# Editing a nanobody against a MoaD/ThiS family protein

The target was a MoaD/ThiS family protein from Myxococcia.

Target sequence: MCWQTWRTILKVKASFFGPIKRPWPEQSRQLEVGEGCTVEQLLSGLGYSPQDMRRVAVVRNGKRASLGTGLEEGDDLRFVLLAGGG

Starting nanobody, numbered sequentially along the chain: QVQLQESGGGLVQAGGSLRVSCAASGRTSSIKAMAWFRQAPGKEREFLAAMFSYGIRVYGDSVRGRFTISRDYAKNSVDLQLDGLRPEDTAVYYCAAGLKPFWGLGEEDFDYWGQGTQVTVSS

The predicted pose of the binder on its target:
């Protein structure tokens, strides 16, 4: 794993809903991330595989967001397991 | 195989600051997370802070705002800055490294541990 240099630290809140595997037992936690971090990089850094990421919807500040979305200071990120249905 | 060595502990007066450092050696490219815990006598090890890839950092509730985890690239270490110290912060401070990509933040979730460094806060 490569330890990255970052210049500015952003504070975001991450919440996990439904029967999604969580990186910790609490539903919600505040995280600090480096400027330029995307949703995908956050999930990857927390241990989610590409397959895991395809099963999750991300809602950023009340609006559906893509994995490529860049994070900003104060973001409220909600991760919800997508229902298999097809 | 990863070896962890803590340093920087000592005696400090209440309200003071101290910086503890964790140097990792061996197969460090396999490390997925570095964390700091502490253990006071008769208590379980308590999670303080962790650093993951991409600059992701997480803090335990009891120390948020007072302790800061960072990487020192010149020393190749992961450091914990301890500010606003109180007598109840007296403990052995442990560095831990995790090799697994998905885990919790409990003592059982980390694979390698340092020997610990004593921090003592006098009133």
């Amino acid at each position: 794993m490569c330890w990255q240099t970052w210049r500015t630290i952003l504070k975001v809140k991450a919440s996990f809903f439904g029967p999604i595997k969580r990186p910790w037992p609490e539903q919600s936690r505040q995280l600090e991330v480096g400027e330029g971090c995307t949703v995908e990089q956050l999930l990857s850094g927390l241990g989610y595989s590409p397959q895991d990421m395809r099963r999750v919807a991300v809602v950023r500040n009340g609006k559906r967001a893509s994995l490529g979305t860049g994070l900003e200071e104060g973001d409220d990120l909600r991760f919800v397991l997508l229902a298999g249905g097809g | 195989q990863v070896q962890l060595q803590e340093s920087g502990g000592g005696l400090v007066q209440a309200g003071g600051s101290l910086r503890v450092s964790c140097a990792a050696s061996g197969r460090t490219s396999s490390i997925k997370a570095m964390a700091w815990f502490r253990q006071a006598p008769g208590k379980e090890r308590e999670f303080l802070a962790a650093m993951f890839s991409y600059g992701i950092r997480v803090y335990g509730d009891s120390v948020r705002g007072r302790f800061t985890i960072s990487r020192d690239y010149a020393k190749n270490s992961v450091d914990l800055q301890l500010d606003g110290l109180r007598p109840e912060d007296t403990a052995v401070y442990y560095c831990a490294a995790g090799l697994k990509p998905f885990w919790g933040l409990g003592e059982e979730d980390f694979d390698y541990w340092g020997q610990g460094t004593q921090v003592t806060v006098s009133s």

All structures and changes in binding were computed, not measured.

## Design 1

The binder's CDR2 took Tyr54 to Asn and Arg57 to Lys. Tyr54 had rested on the target's helical Gln41 and Gly45; Arg57 had touched target Ile9 and held Glu32 by a salt bridge and a backbone hydrogen bond. The predicted binding outcome, against the starting design, was a loss. Asn54 kept only Gly45, and Lys57 only the backbone bond, so reduced packing may have been responsible.

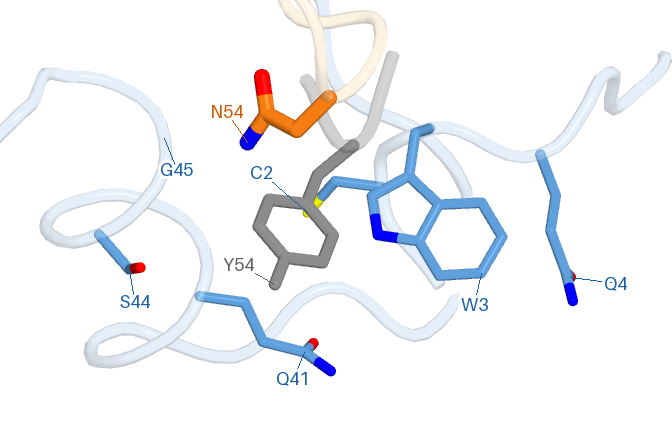
Tyr54 to Asn near target Gln41 and Gly45, with the old side chain gray, the new one orange and target residues blue. Only one of the repeated predictions is pictured each time, with dashes for its possible hydrogen bonds; the discussion ignores those that don't recur across predictions.

## Design 2

Arg57 to Lys was paired with Leu105 to Phe in CDR3. The arginine had contacted target Ile9 and Glu32, the leucine Trp24. As I read the prediction, binding suffered. Phe105 added target Pro23, but Lys57 gave up Ile9 and the salt bridge. Keeping a positive charge did not preserve arginine's contacts, though either edit could have caused the loss.

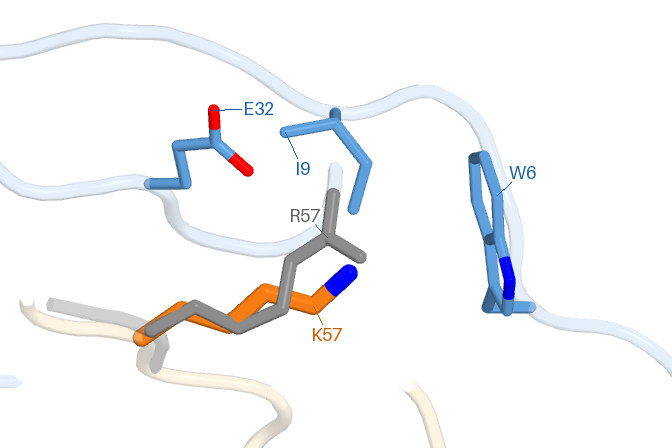
Arg57 to Lys near target Trp6, Ile9 and Glu32.

## Design 3

Arg57 to Ala trimmed the side chain facing target Ile9 and Glu32, while Pro101 to Gly changed a CDR3 residue grazing target Gly47. Modelled engagement of the target was about unchanged. Ala57 kept the backbone bond to Glu32, and Gly101 made no lasting contact. The salt bridge therefore seemed dispensable in this pairing.

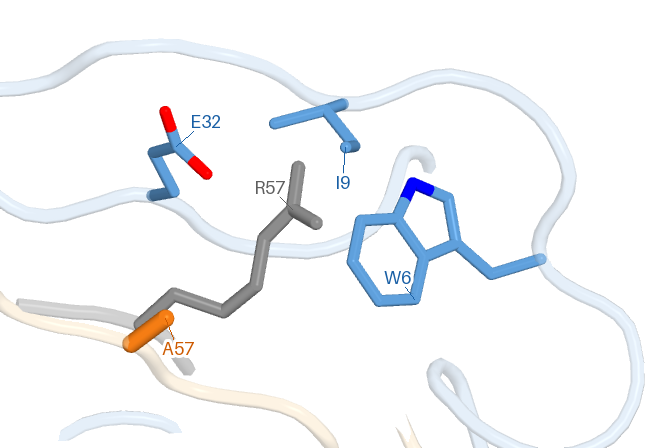
Arg57 to Ala near target Trp6, Ile9 and Glu32.

## Design 4

The edits were Tyr59 to His in CDR2 and Pro101 to Tyr. Tyr59 had leaned on target Glu32 and made a backbone hydrogen bond to Arg29; Pro101 had skimmed target Gly47. Against the working design, the predicted outcome was a wash. His59 kept the bond but left Glu32, while Tyr101 settled on Gly47, possibly an even trade.

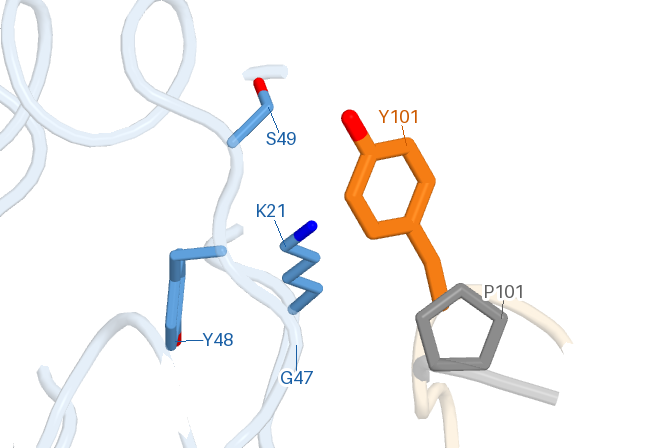
Pro101 to Tyr near target Lys21, Gly47 and Tyr48.

## Design 5

Gly55 to Asp accompanied Arg57 to Lys. Gly55 had brushed target Trp6 and Glu32 through Gly34, and Arg57 had engaged Ile9 and Glu32. I saw this as a non-event for predicted binding. Asp55 stayed peripheral, and Lys57 held Glu32 without a salt bridge, again suggesting that the charge pair was not essential.

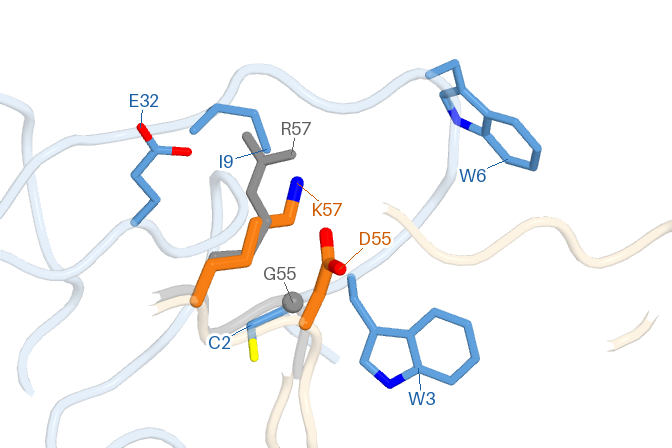
Gly55 to Asp and Arg57 to Lys near target Trp6, Ile9 and Glu32.

## Design 6

Tyr54 to Phe removed a hydroxyl beside target Gln41 and Gly45, and Arg57 to Tyr replaced the partner of target Ile9 and Glu32. The computed outcome for engagement was a large loss. The complex could not be modelled reliably, leaving no contacts to explain it.

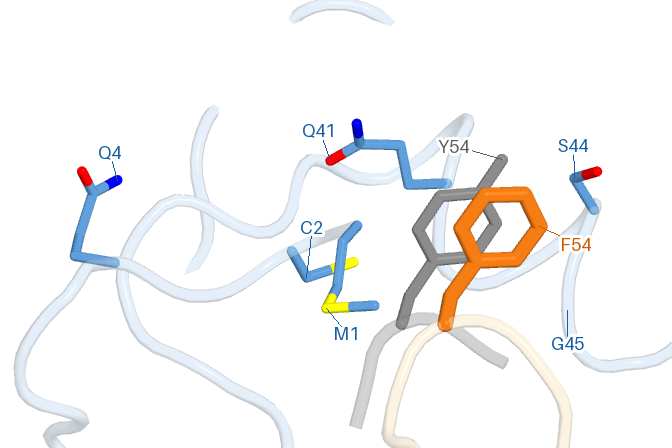
Tyr54 to Phe near target Gln41, Ser44 and Gly45.

## Design 7

CDR3 took Trp103 to Glu and Leu105 to Met. Trp103 had scarcely reached target Pro23 and Trp24, while Leu105 had lain against Trp24. Compared with the working design, predicted binding fell. Glu103 formed a salt bridge with target Lys21, and Met105 stayed on Trp24. The new bridge may not have repaid the cost of drawing charges out of water.

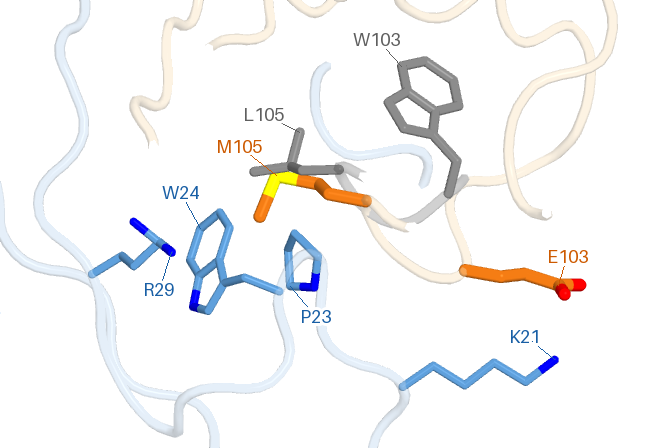
Trp103 to Glu and Leu105 to Met near target Lys21, Pro23 and Trp24.

## Design 8

Tyr54 to His came with Phe102 to Leu in CDR3. The tyrosine had covered target Gln41 and Gly45, the phenylalanine Pro23. To my eye, the pair left predicted binding much the same. Both replacements made only glancing contact, suggesting that neither original ring contributed much at this stage.

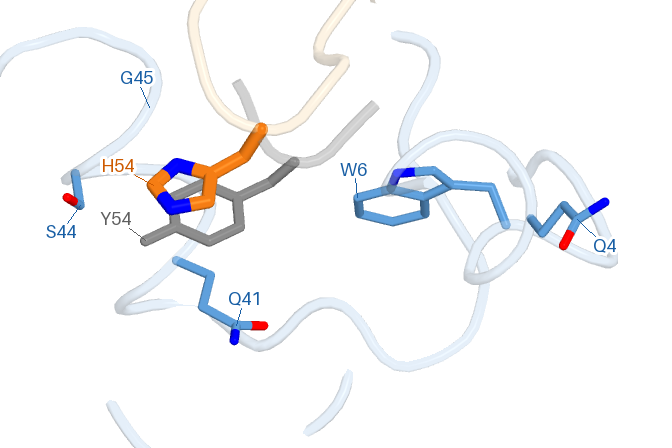
Tyr54 to His near target Gln41, Ser44 and Gly45.

## Design 9

Gly55 to Asp was combined with Arg57 to Thr. The glycine had bordered the target strand around Val33, and the arginine had met Ile9 and Glu32. The outcome for modelled engagement was a loss. Asp55 remained marginal, and Thr57 kept only the backbone bond. Design 5 differed only in having Lys57, so threonine suited this site less; since alanine had been tolerated, branching might have mattered more than length.

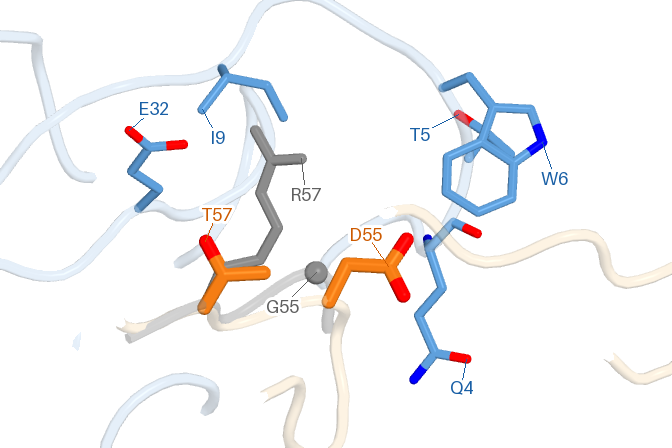
Gly55 to Asp and Arg57 to Thr near target Gln4, Ile9 and Glu32.

## Design 10

The edits were Ser53 to Pro in CDR2 and Trp103 to Lys. Both old contacts had been faint, the serine's with target Gly45 and the tryptophan's with Pro23 and Trp24. The predicted binding outcome was a large gain, and this became the working design.

Pro53 pressed against Gly45, while Lys103 stayed at the margin. Binder Phe52 also gained target Trp24, and binder Leu105 gained Arg29. Proline restricts backbone motion and may have steadied CDR2 against the helix, but its effect could not be separated from the lysine's.

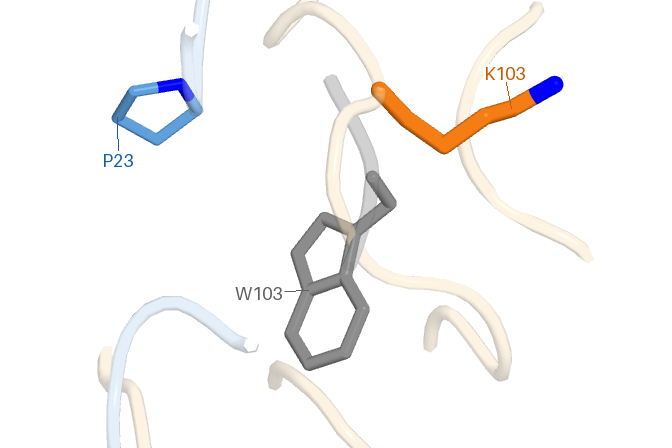
Trp103 to Lys near target Pro23.

## Design 11

Arg57 to Thr was joined by Gly104 to Asn in CDR3. Arg57 had lain along target Ile9 and Glu32, and Gly104 had grazed Pro25. I read this as a large loss for predicted binding. Thr57 hydrogen-bonded to Glu32 but left Ile9, and Asn104 only brushed target Pro23. Neighboring CDR2 residues also lost packing, perhaps reflecting a poorer fit across the loop.

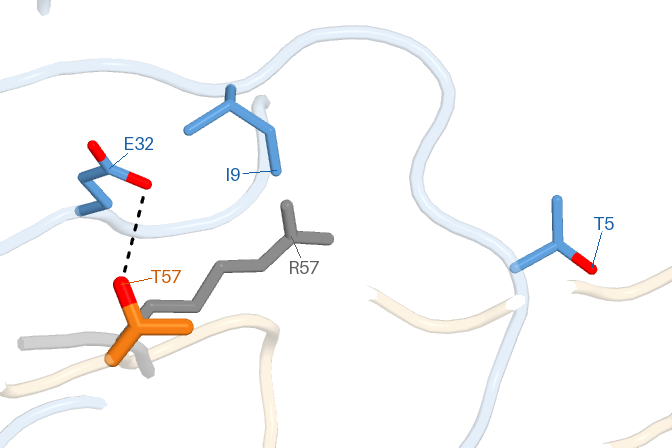
Arg57 to Thr near target Thr5, Ile9 and Glu32.

## Design 12

CDR2 took Tyr54 to Asn and Gly55 to Asp. Tyr54 had rested on target Cys2, Ser44 and Gly45; Gly55 had lightly touched Trp3, Glu32 and Val33. The outcome for computed engagement was an improvement, and both edits joined the working design.

Asn54 kept Gly45 and hydrogen-bonded to the backbone of target Gln41, while Asp55 lay against Trp3. A short amide plausibly suited the helix's accessible backbone. Neither edit had brought a gain earlier, but those designs had also replaced Arg57 and lacked Pro53 and Lys103.

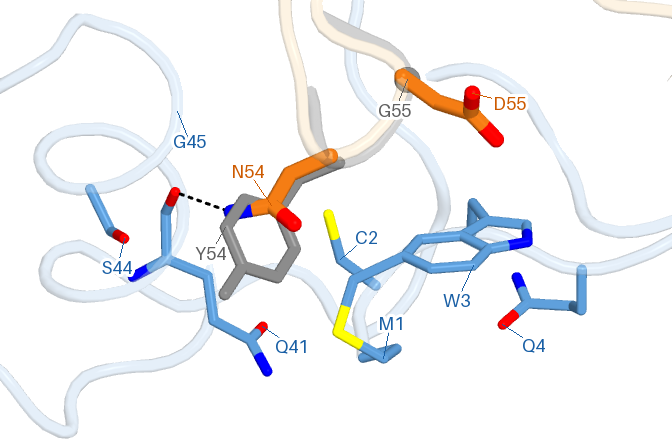
Tyr54 to Asn and Gly55 to Asp near target Trp3, Gln41 and Gly45.

## Design 13

Pro53 to Gly removed the ring on target Gly45, and Gly104 to Arg added bulk where the binder had skimmed target Trp24 and Pro25. Against the working design, the predicted outcome was a large loss. Arg104 reached Pro25, but Gly53 hardly met Gly45, and binder Asn54 lost its hydrogen bond. A looser CDR2 was one possible cause, and a need for glycine's flexibility at 104 another.

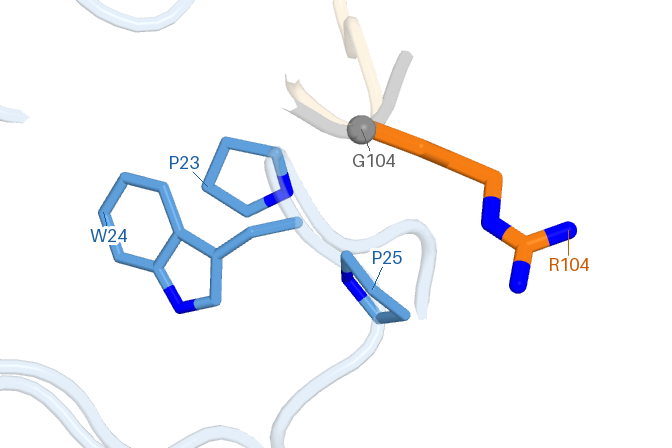
Gly104 to Arg near target Pro23, Trp24 and Pro25.

## Design 14

Pro101 to Asn and Leu105 to Glu changed the residues resting on target Gly47 and Arg29, respectively. As I saw it, predicted binding fell sharply. Asn101 retained Gly47. Glu105 touched target Trp24 and formed a salt bridge with Arg29, but also sat near Glu26. Repulsion between the acids, or the loss of proline's stiffness, may have outweighed the bridge.

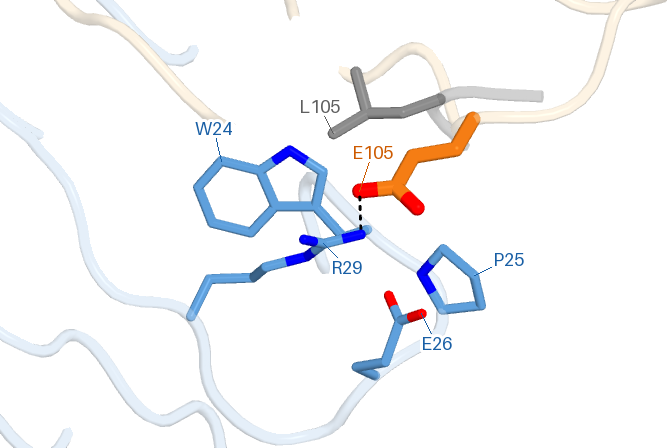
Leu105 to Glu near target Trp24, Glu26 and Arg29.

## Design 15

CDR2 took Pro53 to Tyr and Val58 to Ser, whose partners had been target Gly45 and Trp24, respectively. The modelled effect on engagement was a loss. Tyr53 added a backbone hydrogen bond with Gly45, and Ser58 exchanged Trp24 for a hydrogen bond to target Arg29. These bonds perhaps could not replace proline's rigidity and valine's nonpolar contact.

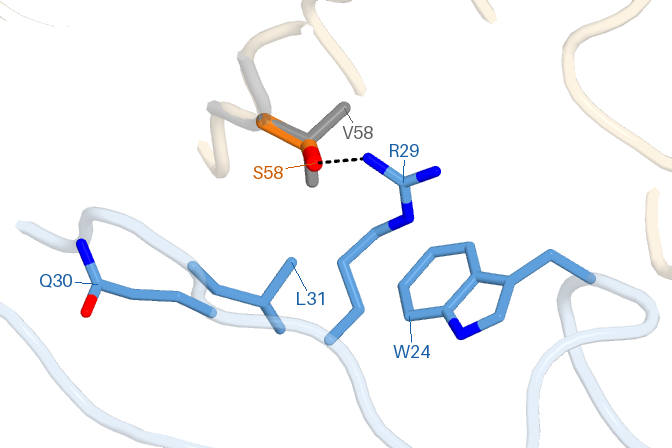
Val58 to Ser near target Trp24 and Arg29.

## Design 16

The edits were Phe102 to Leu and Lys103 to Asp. Phe102 had nestled among target Lys21, Arg22, Gly47 and Tyr48, while Lys103 had brushed Pro23 and Trp24. Relative to the working design, the predicted binding outcome was a large loss. Both replacements made only faint contact. The ring had more partners to lose than in design 8, which might explain the contrast, although the charge reversal could also have contributed.

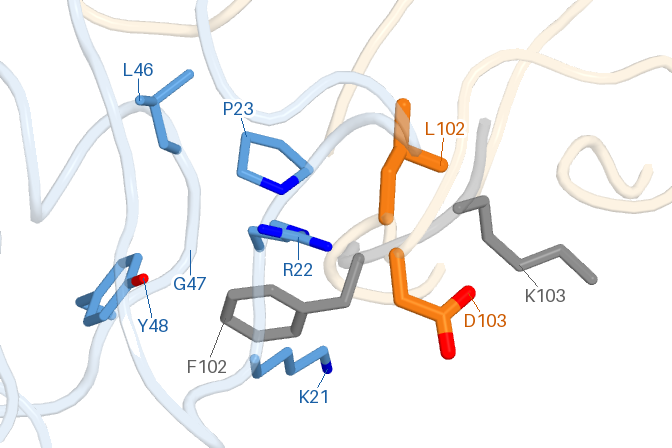
Phe102 to Leu and Lys103 to Asp near target Lys21, Arg22, Pro23 and Tyr48.

## Design 17

Arg57 to Thr came with Lys103 to Gly. Arg57 had touched target Ile9 and bonded to Glu32's backbone; Lys103 had skirted target Pro23 and Trp24. I took the prediction as a large loss for binding. Thr57 kept only the backbone bond, and Gly103 grazed Pro23. Binder Ile56 and Pro101 lost their packing against target Leu46 and Gly47, suggesting that both loops sat less snugly.

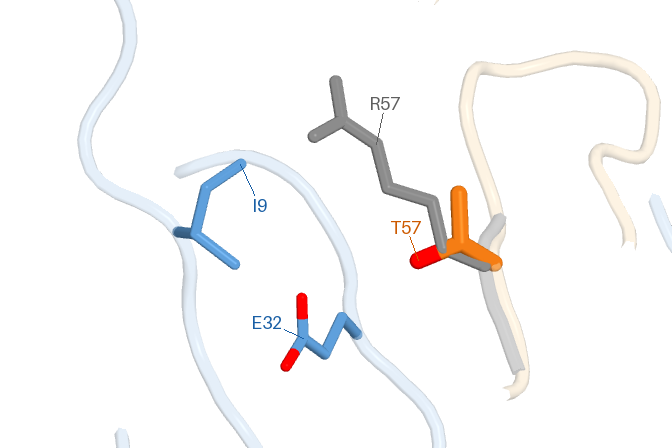
Arg57 to Thr near target Ile9 and Glu32.

## Design 18

CDR3 took Lys103 to Glu and Leu105 to Phe. The lysine had just reached target Pro23 and Trp24, and the leucine had leaned on Arg29. Computed engagement dropped steeply. Glu103 stayed peripheral, while Phe105 gained Trp24 and binder Phe52 lost it. The larger ring may have displaced useful packing, or an acid may have been unwelcome at 103, consistent with designs 7 and 16.

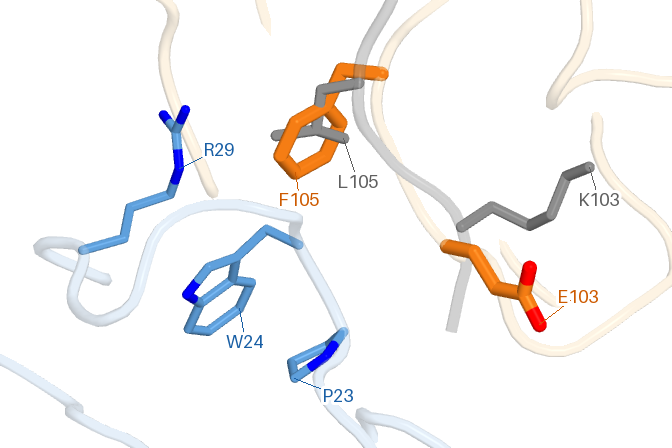
Lys103 to Glu and Leu105 to Phe near target Pro23, Trp24 and Arg29.

## Design 19

Val58 to Ile and Pro101 to Leu enlarged the residues lying on target Trp24 and Gly47, respectively. The predicted outcome, against the working design, was a loss. Ile58 added target Arg29 and Leu31, but Leu101 only skimmed Gly47, and binder Phe52 lost target Leu46. Extra contact along the strand apparently did not offset a poorer fit at the helix end.

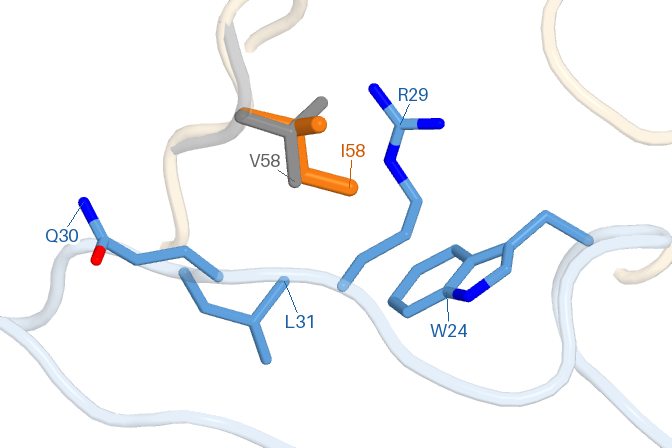
Val58 to Ile near target Trp24, Arg29 and Leu31.

## The final design

Design 12 was the best overall, carrying Ser53 to Pro, Tyr54 to Asn, Gly55 to Asp and Trp103 to Lys. Its predicted binding was far better than the start's, and its interface was modelled with confidence.

Final sequence: QVQLQESGGGLVQAGGSLRVSCAASGRTSSIKAMAWFRQAPGKEREFLAAMFPNDIRVYGDSVRGRFTISRDYAKNSVDLQLDGLRPEDTAVYYCAAGLKPFKGLGEEDFDYWGQGTQVTVSS

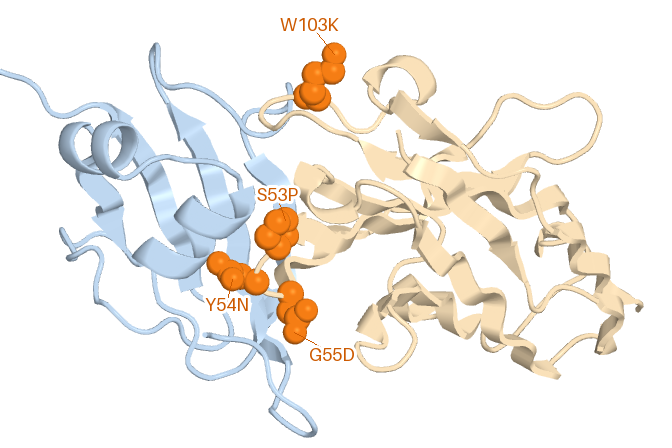
The final complex, with the target pale blue, the binder pale orange and side chains that differ from the start as orange spheres.

## What the predictions favored

In CDR2, the predictions favored compact residues against the target helix: rigid Pro53 on Gly45, and Asn54 bonding to the backbone of Gln41. Binder Asp55 and framework Tyr73 met target Trp3. Nonpolar Phe52, Ile56 and Val58 covered the target's Trp24, Leu42 and Leu46. Binder position 57 paired with the backbone of target Glu32, and arginine's long side chain also reached Ile9, with no salt bridge in the final model.

In CDR3, they favored Pro101 on target Gly47, aromatic Phe102 against target Lys21, Arg22 and Tyr48, lysine at 103, glycine at 104, and leucine at 105 against target Arg29.

Because edits came in pairs, these individual preferences remained inferences. The choices to avoid were threonine at 57, acids at 103, and replacements for Pro53, Val58, Gly104 or Leu105, all of which appeared only in designs predicted to bind worse. New salt bridges or hydrogen bonds did not ensure a gain; the predictions generally favored keeping both loops closely packed against the target.